User: The target is a terminase, or possibly one domain of it.

Target sequence: MAPSNLDTAPSDPDMAAPTDDATARAQRLQAANINPRTGLATDYLNHFNEAIMLLEMIPDMPDCAEDFLDWQPLSYRDHFAASNFKARELAISAYEQSDGALRAEFDSITNTMTSILIAVGDAMRDSKQDVTRTTLAEQATGWVKPLLTLAGSIINGANDEADIDQIMNQQAP

Starting nanobody, numbered sequentially along the chain: DVQLQASGGGSVQAGGSLRLSCVASQNISSLPIIGWYRQVPGSQRERVALIIGDVETYAGSVEGRFTISRDNAKNSIYLQMNNLKPEDSAVYYCRAIRLNDYWGQGTQVTVSS

Structure prediction before any mutation:
């Protein structure tokens, strides 16, 4: 029995229709709350929202500064690796296979949030005065909350042209 | 992008003074966080002094000896280092945090006993 040889020329090698494997992958991502277009999950943003919620409490409840100081930064990969998220391996894989330019833009924003939160925490460790800690908390939330919103827009694939430089300039002392 | 150019390092004897400068390529008055870090080979960079919005903050090891300042008109950040000790020997890096983490190229400070 001779082997079958389908002599069909590809119509356009640059434009392939989604395969059944690609559709199945998109359905697995959607079911795990991972955006199937971007490969990014909003669950990672909860990591930052924990820090923001604690910062927002500090002006009224100064003792929350100590809880904020216990917050530890995690990369996207380390967040999911340390979690009980059932699809954590899928979340890591999808992030690592995501579009390189998209991932770089997302990482730039989340690394900036991380750097701000770490620097603010270090300053609170140096000064334990409630008034100083309140000023730091209010400044940090002002910078980080808009960045969190922008990171969420990238996960959802929205074309958000908001100028992040304007956000940072509006927070000048 | 913010480019940072650090200068002013050198060799001094213990008890001496140095003034470090860092010139930014962009307006620094709106930057959330600016300041100085240092690194000894084989160690992680450690915070020395930062300006966070309106708050100046110092590592405990340098408080009272070092003063951070800025000149918005010159787009410059300074670190005045007085009463230097051998343990202050390091490469000093200026840093700015805005859209990304920006680092200067570093300037060596060497304090001999």
């Amino acid at each position: 029995m001779a082997p079958s040889n389908l002599d069909t020329a590809p119509s356009d090698p640059d434009m392939a229709a989604p395969t059944d494997d690609a559709t199945a992958r998109a359905q697995r991502l959607q079911a795990a709350n991972i955006n199937p277009r971007t490969g990014l999950a909003t669950d990672y943003l909860n990591h930052f929202n924990e820090a923001i919620m604690l910062l927002e409490m500090i002006p009224d409840m100064p003792d929350c500064a100590e809880d904020f100081l216990d917050w530890q930064p995690l990369s996207y990969r380390d967040h999911f690796a340390a979690s009980n998220f059932k699809a954590r391996e899928l979340a890591i894989s999808a992030y690592e296979q995501s579009d390189g330019a998209l991932r770089a833009e997302f990482d730039s924003i989340t690394n900036t949030m991380t750097s701000i939160l770490i620097a603010v925490g270090d300053a609170m460790r140096d000064s334990k005065q409630d008034v100083t800690r309140t000023t730091l908390a209010e400044q940090a939330t002002g910078w980080v909350k808009p960045l969190l919103t922008l990171a969420g827009s990238i996960i959802n694939g929205a074309n958000d042209e908001a100028d992040i430089d304007q956000i940072m300039n509006q927070q000048a002392p | 992008d913010v480019q940072l150019q650090a200068s002013g390092g050198g060799s001094v004897q213990a008890g001496g003074s140095l003034r470090l400068s860092c010139v930014a390529s962009q307006n620094i008055s709106s930057l959330p966080i600016i300041g100085w870090y240092r690194q000894v080979p084989g160690s992680q960079r450690e915070r020395v002094a930062l300006i966070i919005g309106d708050v100046e903050t110092y590592a405990g090891s340098v408080e009272g000896r070092f003063t951070i300042s800025r000149d918005n008109a010159k787009n410059s950040i300074y670190l005045q280092m007085n009463n230097l000790k051998p343990e202050d020997s390091a490469v000093y890096y200026c840093r700015a945090i805005r859209l990304n983490d920006y680092w200067g190229q570093g300037t060596q400070v060497t304090v001999s006993s």

Nothing here comes from an assay; all structures and effects on binding are model predictions.

The first mutant changes the binder's V to F at position 55 and D to G at position 101. Does that make association with the target less stable?

Expert: Yes, predicted association becomes far less stable, so the starting design stays the reference. In CDR2, V55 rests against target T135 and L136, while the bulkier F55 reaches only T135. In CDR3, G101 cannot make the hydrogen bond D101 forms with target S115, and binder L99 loses its backbone bond to target S108. Either edit could be responsible.

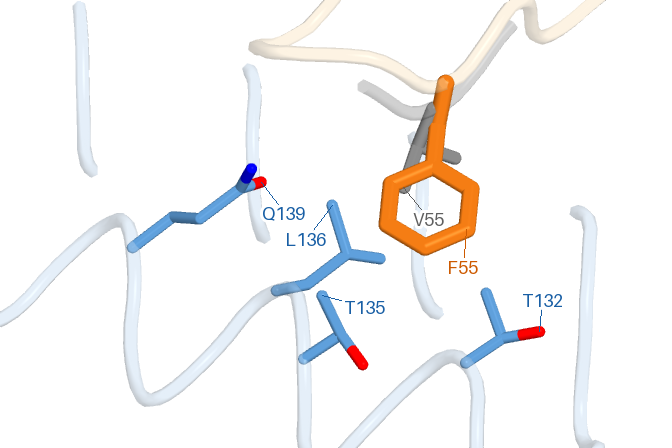
V to F at position 55 near target T135 and L136, with the old side chain gray, the new one orange and target residues blue. Here and below, any dashes link polar atoms that lie close in one sampled model; the text goes by what most predictions agree on, which may be fewer bonds.

User: Does D to N at position 54 weaken or strengthen the binder's grip?

Expert: Neither; the predicted grip is essentially unchanged. This CDR2 residue trades contact with target P173 for a hydrogen bond from its backbone to target Q139. Its negative charge seems dispensable.

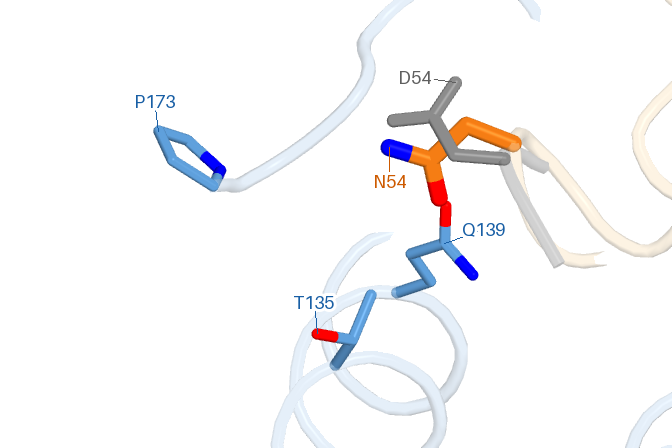
D to N at position 54, with target T135, Q139 and P173.

User: What is the expected outcome of T to A at position 57?

Expert: Likely comparable to the reference. Both side chains lie against target A123, so the threonine hydroxyl appears to add little in this part of CDR2.

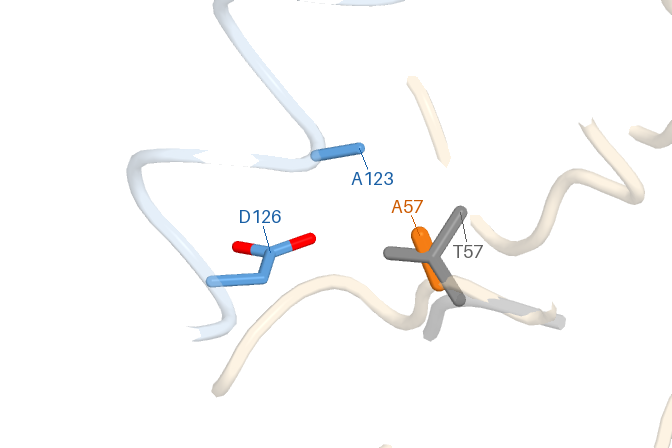
T to A at position 57, with target A123 and D126.

User: Would a mutant with P to V at position 32 and N to L at position 100 bind any differently?

Expert: No, essentially no differently in the prediction. In CDR1, V32 keeps proline's contact with target W143 and swaps target M168 for I116, one nonpolar partner for another. In CDR3, L100 gives up asparagine's hydrogen bond to target S108 and only grazes S108 and T112.

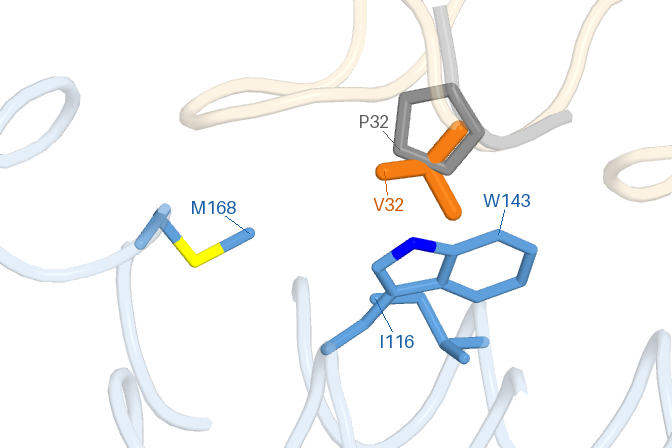
P to V at position 32, with target I116, W143 and M168.

User: Do S to R at position 30, L to R at position 99 and N to R at position 100 together destabilize the complex?

Expert: No, computed stability is about the same. In CDR1, R30 touches target N169 without serine's hydrogen bond. In CDR3, R99 gains a salt bridge to target D165 and keeps its backbone bond to T112, but loses target S108 and I164. R100 also drops its bond to target S108. The gains and losses may cancel.

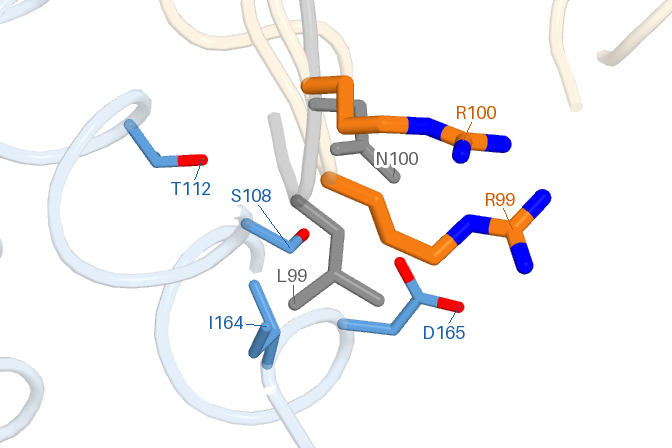
L to R at position 99 and N to R at position 100, with target S108, T112, I164 and D165.

User: Is the grip weaker or stronger with P to I at position 32, I to P at position 52 and D to M at position 54?

Expert: Neither, according to the model. I32 adds target I116 to its nonpolar neighbors. In CDR2, P52 keeps target L136 and W143, exchanges A119 and V120 for A123, and bonds to Q139 through its backbone. M54 leaves target P173 and merely brushes Q139. The hydrophobic surface stays covered, which may explain the tolerance.

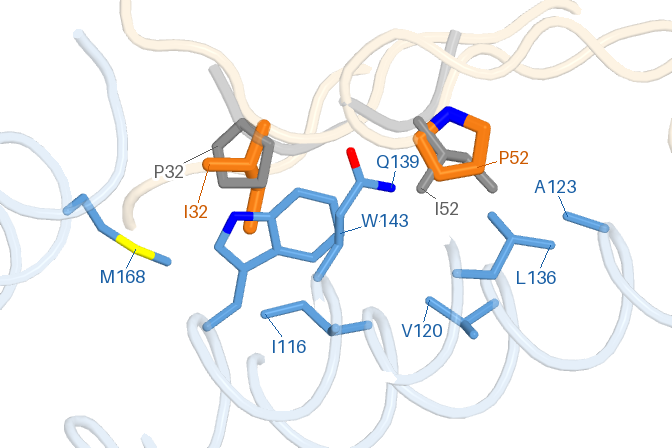
I to P at position 52 and P to I at position 32, with target I116, V120, L136 and W143.

User: What should I expect from D to T at position 54 with L to Y at position 99?

Expert: Binding is likely improved, and this mutant becomes the reference. T54 leaves target P173 and hydrogen-bonds to target Q139 through both backbone and side chain. Y99 keeps leucine's backbone bonds to target S108 and T112 and its contact with I164, while the larger ring also reaches M168. Binder I33 loses touch with target A119. Both edits plausibly help, but neither is isolated.

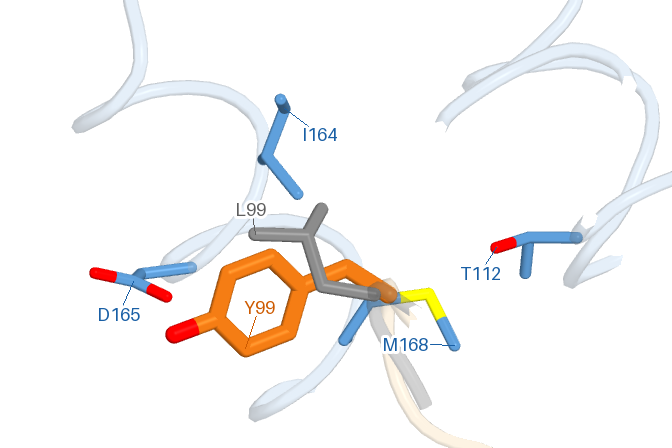
L to Y at position 99, with target T112, I164, D165 and M168.

User: Would R to Q at position 95 change how the binder holds the target?

Expert: Yes, it is predicted to bind more weakly, so R95 stays. At the base of CDR3, arginine hydrogen-bonds to target S115, whereas glutamine makes no lasting contact, probably because it is too short. Binder N100 also loses its bond to target S108.

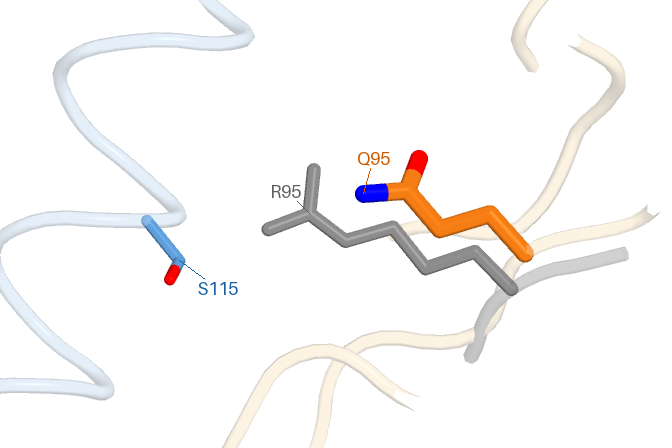
R to Q at position 95, with target S115.

User: Does P to N at position 32 make the association less stable?

Expert: No, modelled association becomes more stable, making this the new reference. Proline simply lies against target W143; asparagine keeps that contact and adds a hydrogen bond to it, a plausible source of the gain. Binder I33 now touches target W143 too, though binder Y99 leaves target I164.

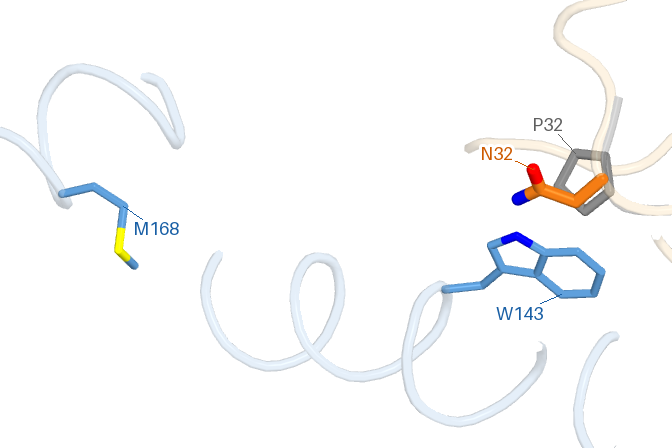
P to N at position 32, with target W143 and M168.

User: Does R to Y at position 98 loosen or tighten the grip?

Expert: Neither; the expected grip hardly changes, and the edit is not kept. In this reference, CDR3's R98 only skims target T112, I116 and L147, and tyrosine does the same.

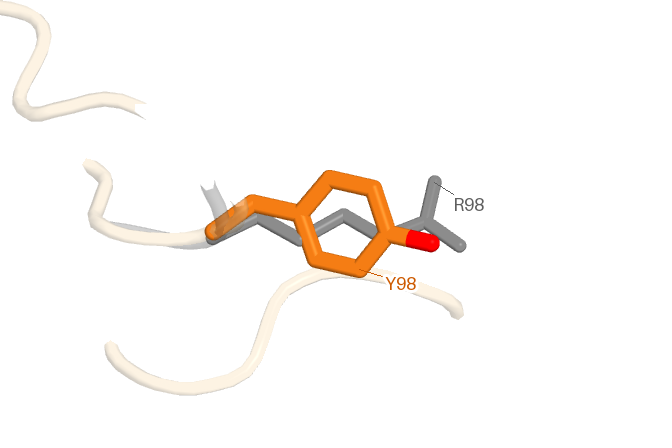
R to Y at position 98, with no target residue close enough to be drawn.

User: What is the expected outcome of combining N to W at position 32, R to Y at position 98 and N to R at position 100?

Expert: Likely improved, and all three edits enter the reference. W32 gives up the hydrogen bond to target W143, but its broad ring covers target I116, W143 and L147. Y98 now lies against target M168 and hydrogen-bonds to Q171. R100 trades its bond to target S108 for salt bridges with the acidic E161 and D165, plus contact with M168. Binder Y99 also gains target L147 and a bond to Q171. Tyrosine at 98 makes no difference alone, so the gain probably needs at least one of the other edits.

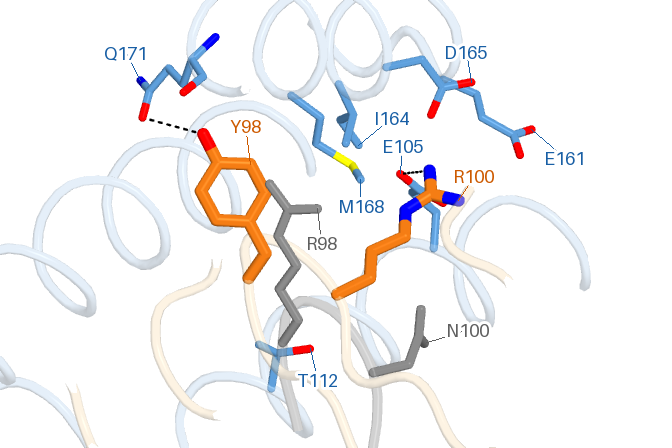
N to R at position 100 and R to Y at position 98, with target E161, D165, M168 and Q171.

User: Would the mutant with D to S at position 101 bind any differently?

Expert: Yes, far more weakly in the prediction, so D101 stays. Serine loses the hydrogen bond to target S115 and scarcely reaches T112. A new salt bridge between binder R47 and target D122 does not compensate. Aspartate's reach or charge seems important, and its loss could also explain the earlier mutant containing G101.

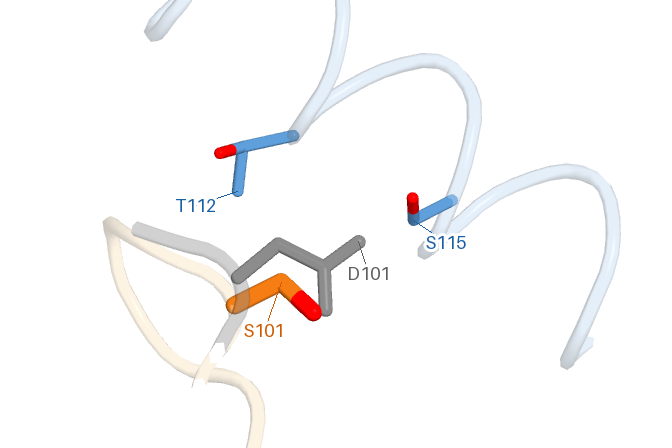
D to S at position 101, with target T112 and S115.

User: Do I to L at position 52 and Y to D at position 99 make the complex less stable?

Expert: Yes, it is predicted to be less stable, and the reference stands. L52 keeps all of isoleucine's contacts and adds target A123. Y99 lies among target L147, L150, I167 and M168 and bonds to Q171, whereas D99 touches only I164. Binder W32 also loses its contacts. A small charged residue replacing a ring on a nonpolar patch is the likelier cause, though the edits are not separated.

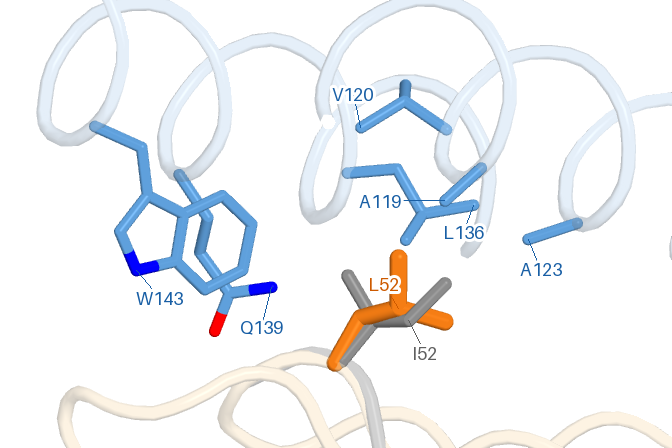
I to L at position 52, with target A119, V120, A123, L136 and W143.

User: Does Y to T at position 98 weaken or strengthen the hold?

Expert: Neither, as modelled. T98 loses target M168 and Q171 and only grazes T112 and I116, while binder Y99 loses target L147 and Q171. The contacts do not explain why this costs so little.

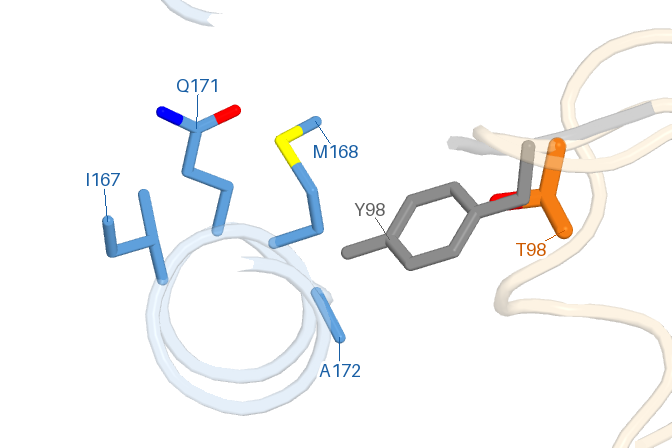
Y to T at position 98, with target I167, M168, Q171 and A172.

User: What is expected from reverting R to N at position 100?

Expert: Binding is likely comparable to the reference. The salt bridges to target E161 and D165 and the contact with M168 disappear, while the hydrogen bond to target S108 returns. With positions 98 and 100 each replaceable, W32 is the likeliest source of the earlier three-edit gain, although it is never tested alone.

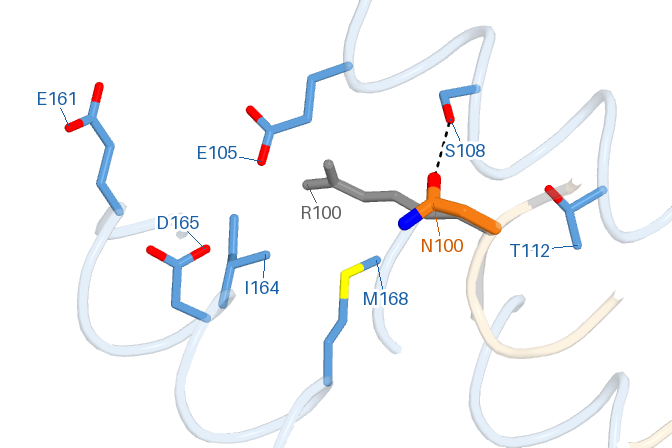
R to N at position 100, with target S108, E161, D165 and M168.

User: Would I to T at position 97 with Y to H at position 102 alter binding?

Expert: No, predicted binding is essentially the same. In CDR3, the smaller T97 keeps target I116 but loses S115, and H102 gives up only a glancing contact with target M168. Binder R100 loses its salt bridge to target D165, again with little apparent cost.

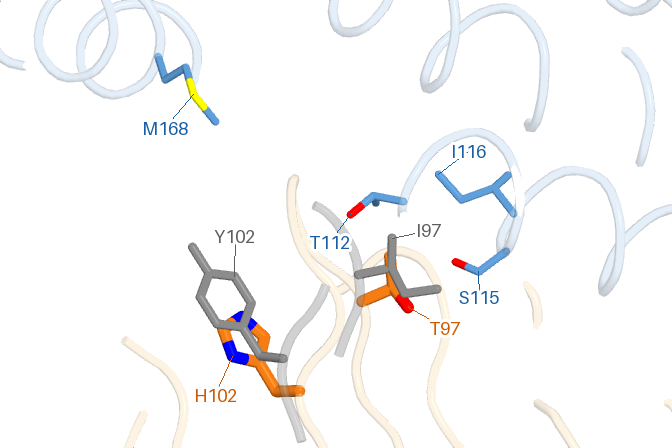
I to T at position 97 and Y to H at position 102, with target T112, S115, I116 and M168.

User: Which design is best overall, and what does this target want?

Expert: The best carries W32, T54, Y98, Y99 and R100. It is predicted to bind far better than the starting design, with a confidently modelled interface.

Final sequence: DVQLQASGGGSVQAGGSLRLSCVASQNISSLWIIGWYRQVPGSQRERVALIIGTVETYAGSVEGRFTISRDNAKNSIYLQMNNLKPEDSAVYYCRAIYYRDYWGQGTQVTVSS

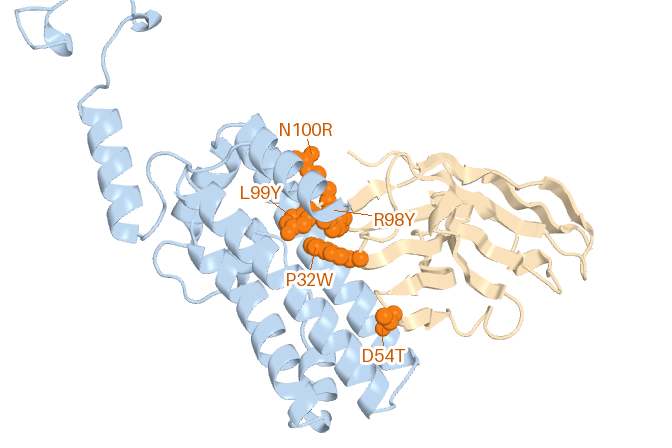
The final complex, with the target pale blue, the binder pale orange and side chains that differ from the start as orange spheres.

The predictions favor keeping binder R95 and D101, both hydrogen-bonded to target S115. They favor aromatic rings on the target's nonpolar surface: W32 against I116, W143 and L147, and Y99 against L147, L150, I167 and M168. In CDR2, the best design uses aliphatic I52 and V55 around target L136, with T54 bonding to target Q139. Binder positions 57, 98 and 100 appear tolerant. Avoid shortening the side chains at 95 or 101, and treat aspartate at 99 and phenylalanine at 55 with caution, since each appears only alongside another edit in a mutant predicted to bind more weakly.